The target is a FAM102A-like protein from Bilateria, possibly a single domain of it: MKKKRFKFQVNFSLEELSSVPFVNGIIFSKVRLLDGGGFSDISTREEVNNHRVKWNTKFCFHCKMSANASTGILDPCMCRVSVRK

The starting binder is a nanobody (VHH) of 121 residues: QVQLQESGGGLEQPGGSLRLSCATSGVGFRVLATGWYRQAPGKQRELVATFYRRGRTSYADFVEGRFTISRDNAKNTVYLQMNGLRPEDTAVYYCHAYAEDLRTGDDYEYWGQGTQVTVSS

A model of the two together, with the target as the first chain:
Amino acid sequence: MKKKRFKFQVNFSLEELSSVPFVNGIIFSKVRLLDGGGFSDISTREEVNNHRVKWNTKFCFHCKMSANASTGILDPCMCRVSVRK
Amino acid sequence: QVQLQESGGGLEQPGGSLRLSCATSGVGFRVLATGWYRQAPGKQRELVATFYRRGRTSYADFVEGRFTISRDNAKNTVYLQMNGLRPEDTAVYYCHAYAEDLRTGDDYEYWGQGTQVTVSS
């Protein structure tokens, strides 16, 4: 039984974070593809205002996914978004 | 770990130009962003410009289109072209790199020694 491989272009927009547990500071986000490729990137560093931060950062990357040829079901592809100071 | 080698500062007249350089090197790390901060005497260090590994750039508002950040991929070197220099641009400029350890996924920040830029009439 053969696996089929597919290449997807992912367009991910990181717009804002709400309910931030503090009222000030400068924070950014890291986006890391855990499966299907080696993508890592960070957003701009933006100031927290009224428990919110707006990054409005777009990430474009490829993700390679395998599927069972018999069922067509894709293997999972995980992406981690972490918020950092 | 990542090593930074910065250069290009100096003395210039208002309206003049300088180009800062920051070469990065390091095995086992992925540099996600390289850029500059500056610090004038008695002031807090402030972000000037950043070059992100996939080609995005960002600039502080005070740059007002006068500076351009770019990268030479062959040399792993990021440049800050500073045009239209003003006396208020006088500061020590520090190269800054944000890097990911490829083995652990941990991130680290690295700072250069700083290079003086002086703009005087």

Residues are numbered sequentially along each chain, not by an antibody scheme. All structures and binding effects described here are computed, and none has been measured.

The site combines strands and loops of the target. It offers basic side chains (K30, R32, R45, R84), hydrophobic ones (F28, I42) and a stretch from G38 to T44 that includes the acidic D41. The nanobody meets it with R30 and L32 of CDR1, Y52, R54 and R56 of CDR2, and Y98, E100, D107 and E109 of CDR3. Each variant carries mutations in the nanobody and is compared with the reference, the best design up to that point.

## Variant 1: D107E

D107E makes the nanobody far less likely to bind, by the model. Its D107 lies against target K30 and forms salt bridges with K30 and R84. Glutamate keeps the charge and adds a methylene, yet no reliable pose emerges, which suggests that reach matters here as well as charge.

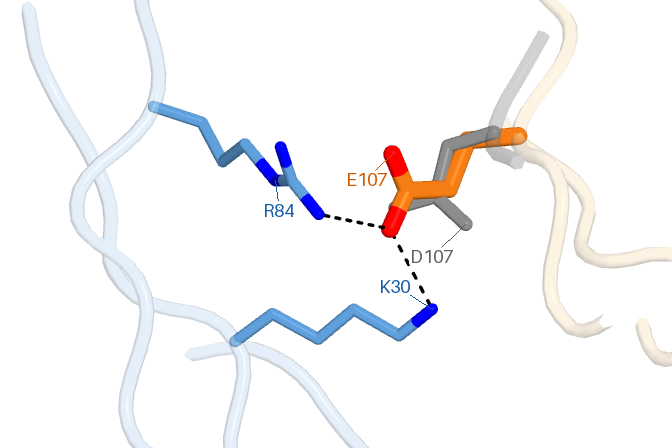
D107E with target K30 and R84; in the close-ups, the old side chain is gray, the new one orange and the target's residues blue. Here and below, any dashes link polar atoms that lie close in one sampled model; the description keeps to bonds found in a majority of the models.

## Variant 2: L102Y

With L102Y the ranking is essentially unchanged, and the reference stays. L102 of CDR3 has no lasting contact with the target, and tyrosine only grazes target R32, while binder R56 loses its packing against target T57. The ring seems to find little to engage.

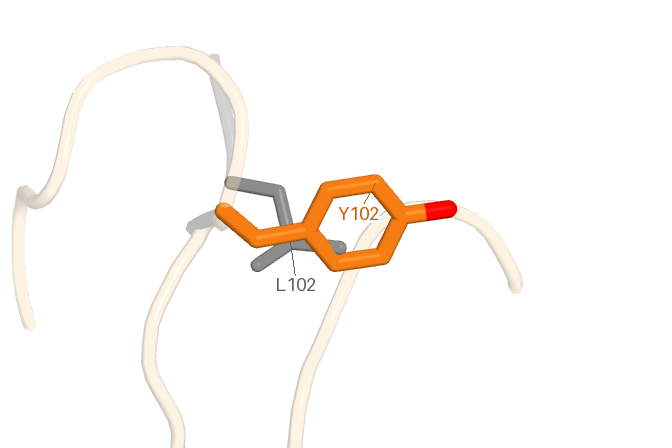
L102Y, with no target residue near enough to be drawn.

## Variant 3: R30L + Y52N + D107L

R30L + Y52N + D107L ranks far worse. In the reference, binder R30 hydrogen-bonds to the backbone of target G38, Y52 rests on target I42, S43 and T44, and D107 pairs with target K30 and R84. The variant cannot be placed with confidence, and the effect cannot be divided among its mutations.

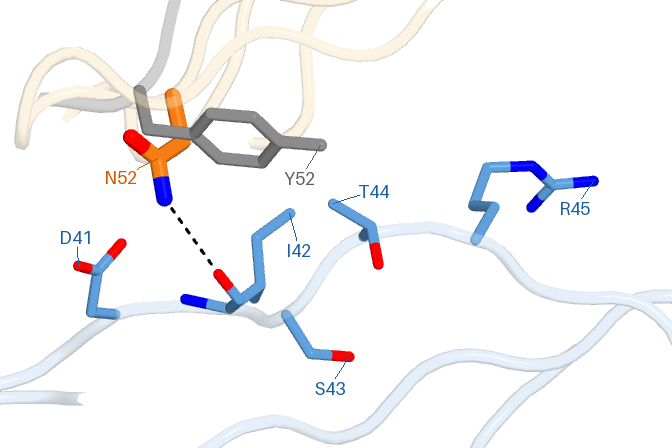
Y52N with target D41, I42, S43, T44 and R45.

## Variant 4: G105D

G105D is expected to enhance affinity and becomes the reference. The CDR3 glycine only brushes target K30 and R32, whereas aspartate forms salt bridges with K30, R32 and R80 and packs against R32. Binder A33 also settles onto target I42. A carboxylate plausibly suits this cluster of positive charges, to which glycine offers no side chain.

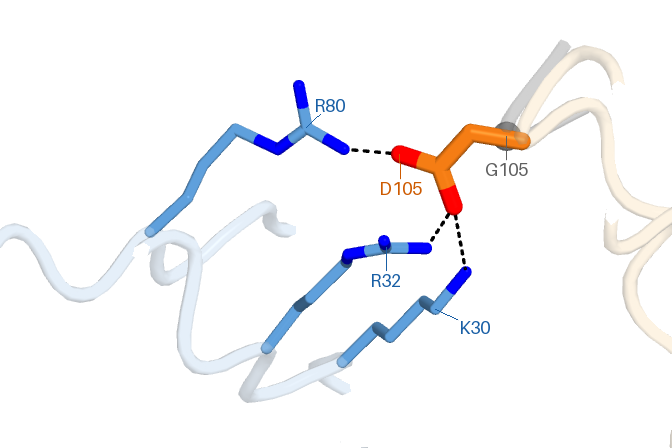
G105D with target K30, R32 and R80.

## Variant 5: S58T

S58T ranks much worse. Serine and threonine at this CDR2 position both lie just within reach of target T44, and the visible difference is that binder A33 leaves target I42. The contacts do not explain so large an effect from one methyl group.

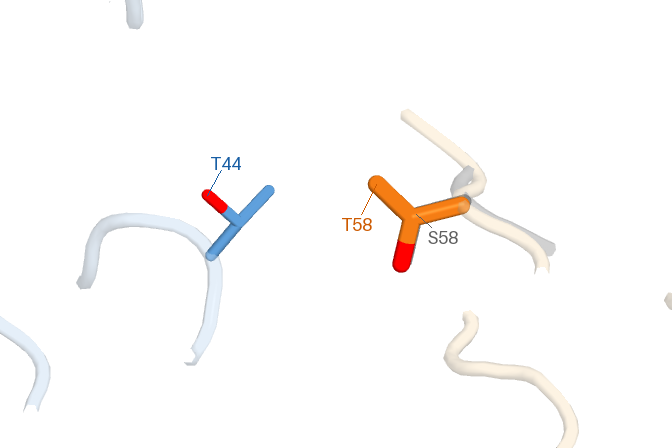
S58T with target T44.

## Variant 6: Y52R

A large reduction in affinity is expected from Y52R. The CDR2 tyrosine covers target I42, S43 and T44; arginine keeps I42 and S43 and hydrogen-bonds to the I42 backbone, but gives up T44. Binder L32 newly meets target K30, and binder R56 bonds to the target K58 backbone. These additions apparently cannot replace a broad ring lying across the stretch.

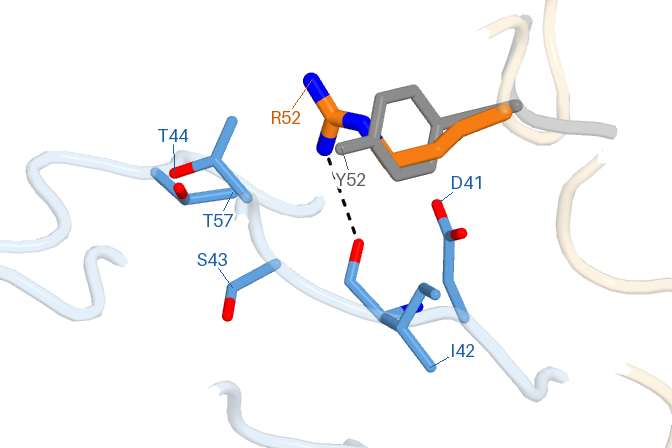
Y52R with target D41, I42, S43, T44 and T57.

## Variant 7: H96K + Y98M + D105Y

By the model, H96K + Y98M + D105Y is much less likely to bind. At the base of CDR3, lysine brings a positive charge close to target R45, which histidine scarcely reached. M98 still packs on target F28 and I42 but lacks the tyrosine's hydrogen bond to R84. Y105 trades the aspartate's salt bridges for packing on target R32 and S40 and a backbone hydrogen bond with K30.

Elsewhere, the salt bridge to target D41 passes from binder R56 to R54, and binder L32 and A33 lose their packing. Repulsion and lost polar contacts could both contribute, but no mutation is isolated.

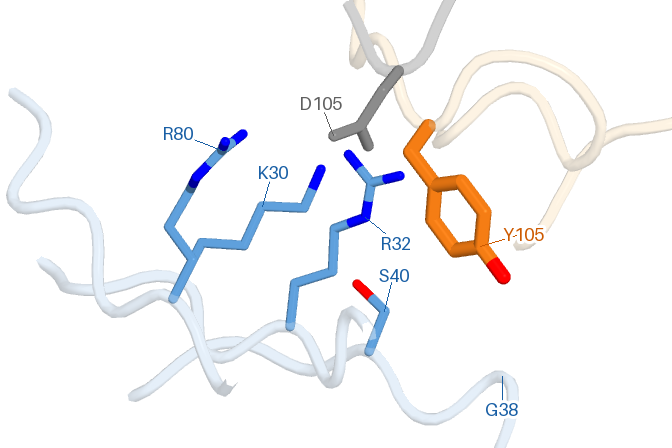
D105Y with target K30, R32, G38, S40 and R80.

## Variant 8: H96V

H96V alone ranks far below the reference. Valine loses the histidine's marginal contact with target R45, and binder A33 comes off target I42. So faint a contact hardly accounts for the result; H96 may instead help support the binding loops.

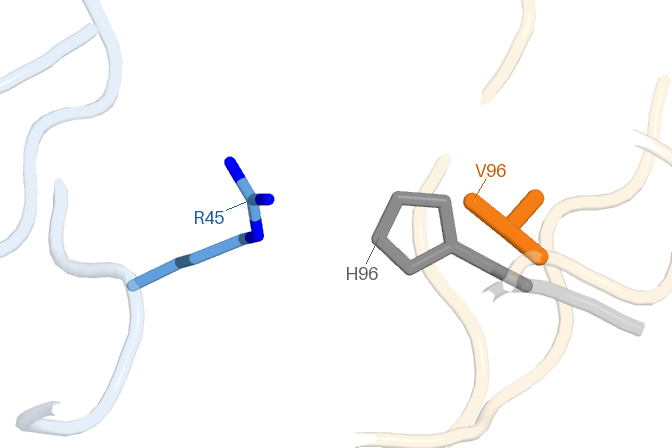
H96V with target R45.

## Variant 9: A33P

A33P is expected to reduce affinity sharply. A33, in CDR1, sits against target I42, and with proline there the model finds no dependable pose. Proline restricts the backbone and removes its amide hydrogen, either of which could disturb this close fit.

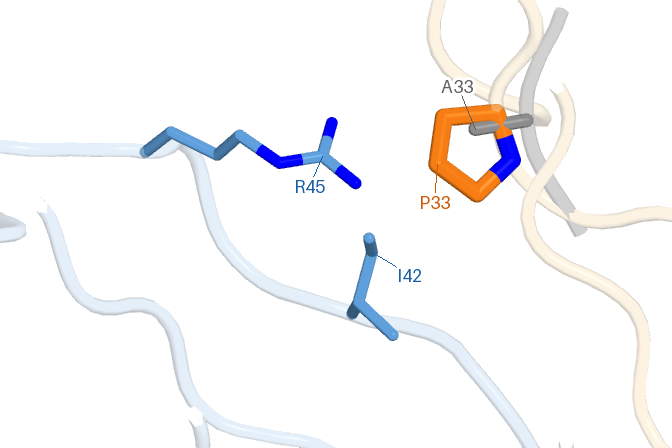
A33P with target I42 and R45.

## Variant 10: R53A

R53A ranks better and is carried forward alongside G105D. The CDR2 arginine only skims target S40, and alanine makes no persistent contact, but binder R30 gains a hydrogen bond to S40. Removing a long, little-used cation near a basic surface may make room for R30 or ease repulsion.

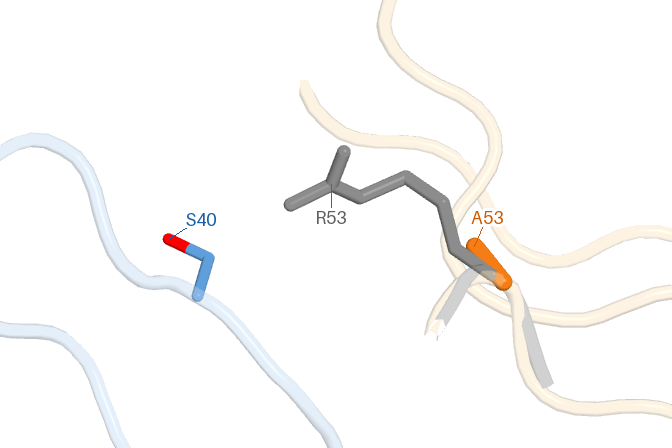
R53A with target S40.

## Variant 11: R56Y

The model makes R56Y far less likely to bind. Binder R56 forms a salt bridge with target D41, hydrogen-bonds to the I42 backbone and packs against T57, and tyrosine retains none of this. Binder R54 takes up a salt bridge with D41, while A33 loses target I42. The long, charged arginine at 56 appears to be an anchor that its neighbour cannot replace.

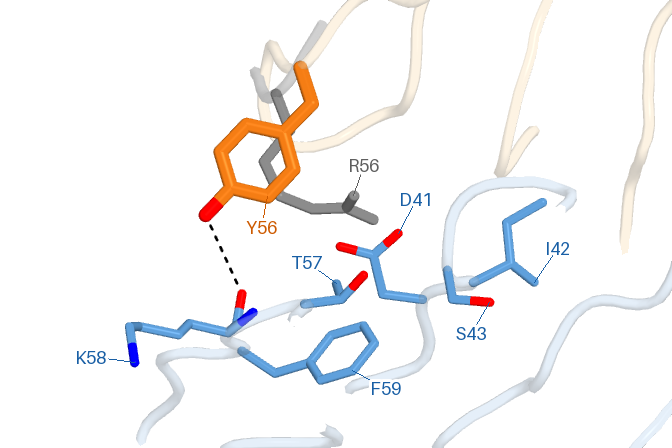
R56Y with target D41, I42, S43, T57, K58 and F59.

## Variant 12: A53R + Y98F + L102Y

A53R + Y98F + L102Y ranks far worse. F98 keeps the packing on target F28 and I42 but has no hydroxyl for R84, while R53 and Y102 merely graze target S40 and R32, respectively. Binder R30 and Y37 lose hydrogen bonds to target S40 and R45, and R56 leaves target T57. The variant undoes a favorable mutation, so the drop cannot be assigned to the missing hydroxyl alone.

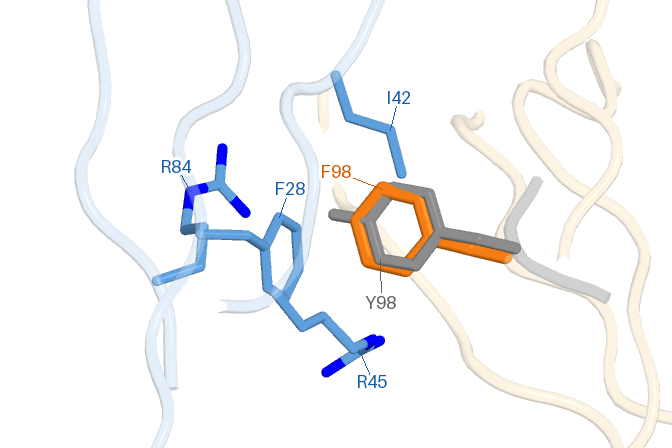
Y98F with target F28, I42, R45 and R84.

## Variant 13: R54F + D105E + D107G

R54F + D105E + D107G is expected to reduce affinity. F54 packs on target F39 and D41 as arginine did, without the hydrogen bond to the C60 backbone. E105 keeps a salt bridge with target R32 and gains a backbone hydrogen bond with K30, but loses R80. G107 abandons target K30 and R84, and binder R30, Y37 and Y98 also lose hydrogen bonds. Poorer pairing with the basic cluster is a plausible, though unisolated, cause.

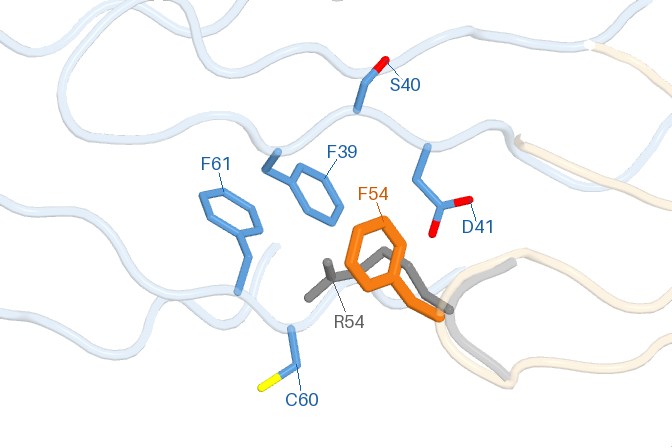
R54F with target F39, S40, D41, C60 and F61.

## Variant 14: D107E

On the current reference, D107E ranks worse. Glutamate here preserves the packing on target K30 and the salt bridges with K30 and R84. However, hydrogen bonds from binder R30, R54 and Y98 to target S40, C60 and R84, respectively, disappear. Together with variant 1, this suggests that the longer acid fits only at a cost to the surrounding interface.

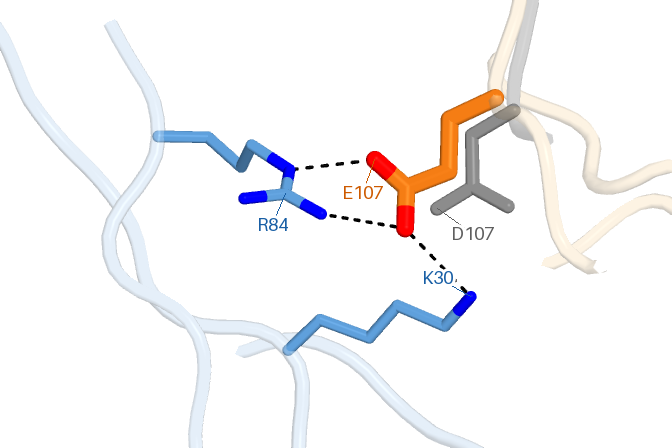
D107E with target K30 and R84.

## Variant 15: R56P

With R56P, expected affinity falls steeply. Proline loses the arginine's hold on target D41, I42 and T57. Binder L32 replaces A33 on target I42, and binder Y37 and R54 lose hydrogen bonds. Since tyrosine also fares poorly here, the missing arginine is a likelier common cause than backbone strain.

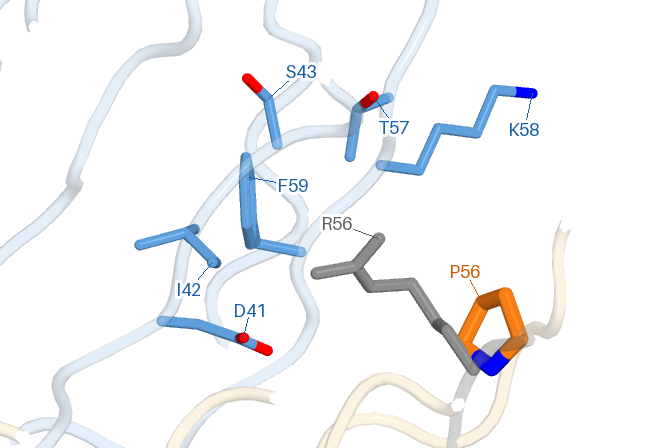
R56P with target D41, I42, S43, T57, K58 and F59.

## Variant 16: R30T + Y98K + D107E

R30T + Y98K + D107E is much less likely to bind, by the model, which gives it no credible pose. It removes the binder arginine that bonds to target G38 and S40, replaces the ring on target F28 and I42 with a cation, and lengthens the acid facing target K30 and R84. Only D107E has been examined alone, so the separate costs of the other mutations are unknown.

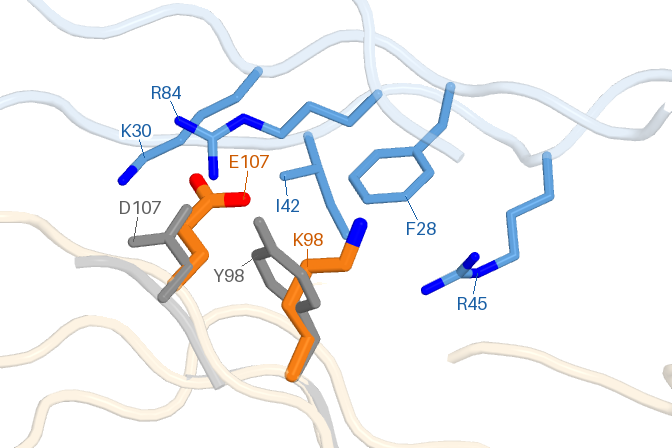
Y98K and D107E, laid onto the earlier design's pose, with target F28, K30, I42, R45 and R84.

## Variant 17: R54S + D105H + E109D

R54S + D105H + E109D ranks better and becomes the reference. S54 hydrogen-bonds to target D41, replacing the arginine's packing on F39 and D41 and its bond to the C60 backbone. H105 packs against and hydrogen-bonds to target R32, in place of salt bridges with R32 and R80. D109 barely reaches target R45, with which glutamate formed a salt bridge.

The contacts do not readily explain the gain, and no single mutation can be credited. In this combination, at least, the salt bridges at 105 and 109 appear dispensable.

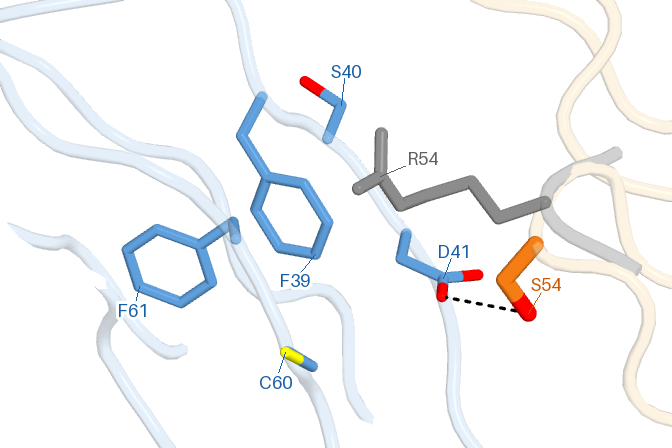
R54S with target F39, S40, D41, C60 and F61.

## Variant 18: Y52L

Y52L is expected to weaken binding greatly. Leucine still meets target I42 and T44 but misses S43. Binder R30 and L32 gain packing on target S40 and I42, while binder A33 loses I42 and S54 loses its bond to target D41. Like arginine, leucine covers only part of the tyrosine's footprint, so hydrophobicity alone seems insufficient.

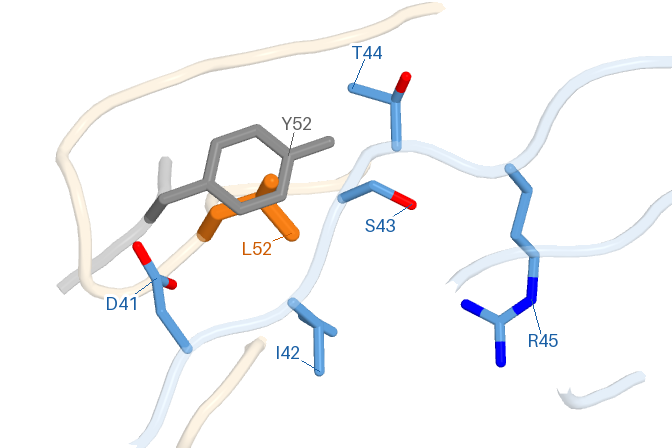
Y52L with target D41, I42, S43, T44 and R45.

## Variant 19: L32G + S54R + R56K

L32G + S54R + R56K ranks much worse. G32 loses the leucine's packing on target S40 and only brushes I42. R54 takes over the salt bridge with target D41 and the bond to the I42 backbone, leaving K56 against target T44. Binder Y52 and H105 gain hydrogen bonds, but Y52 leaves target S43 and A33 leaves I42. The mutations are not separated, though the result fits variant 11, where pairing D41 from position 54 does not compensate for losing R56.

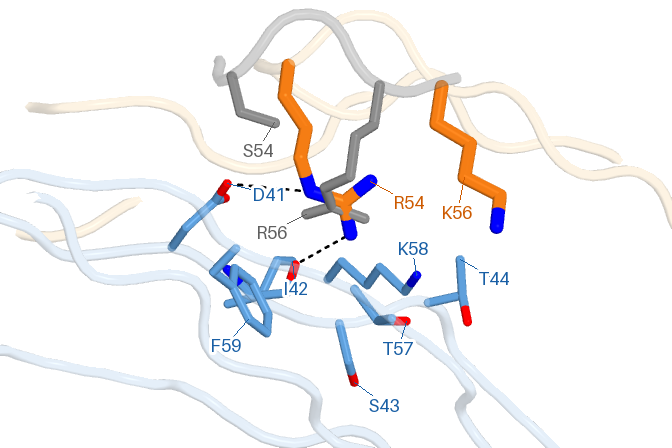
S54R and R56K with target D41, I42, S43, T44, T57, K58 and F59.

## The best design and what the target favors

Variant 17 is the best design overall. It differs from the start by R53A + R54S + G105H + E109D, ranks far better, and has a confidently predicted interface.

Its sequence is: QVQLQESGGGLEQPGGSLRLSCATSGVGFRVLATGWYRQAPGKQRELVATFYASGRTSYADFVEGRFTISRDNAKNTVYLQMNGLRPEDTAVYYCHAYAEDLRTHDDYDYWGQGTQVTVSS

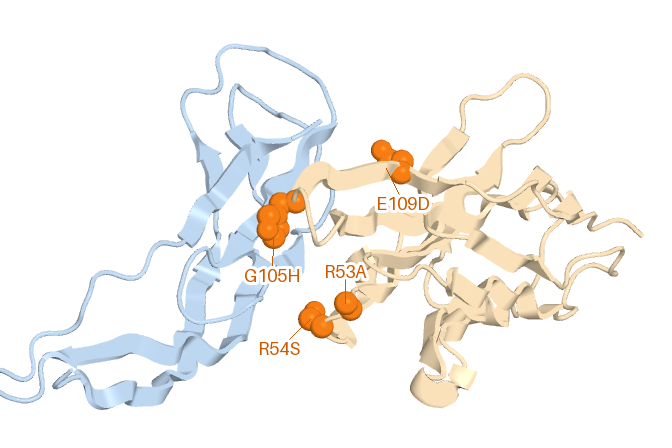
The whole final complex, with the target pale blue, the binder pale orange and the side chains that differ from the start as orange spheres.

The predictions favor a binder that holds the target's D41 to T44 stretch with arginine at 56, for the D41 charge and the I42 backbone, and tyrosine at 52, spanning I42, S43 and T44. Target I42 is also covered by the small A33 and by Y98, whose ring reaches F28 and whose hydroxyl bonds to R84. Binder R30 and L32 engage target S40, and framework L47 packs on target R45, although these residues and Y98 are never varied alone.

Facing the basic cluster, the predictions favor the short acid D107 for target K30 and R84, with E100 also pairing with K30. Position 105 benefits from a polar side chain that engages target R32: aspartate on its own, or histidine in the final combination. Alanine is preferred to arginine at 53, and serine suffices at 54 in that same combination.

By the same predictions, the changes to avoid are replacing Y52 or R56, lengthening D107, placing proline at 33 and, more tentatively, bringing a cation near target R45. H96 and S58 are also best retained, since H96V and S58T rank far worse even though both positions hardly touch the target.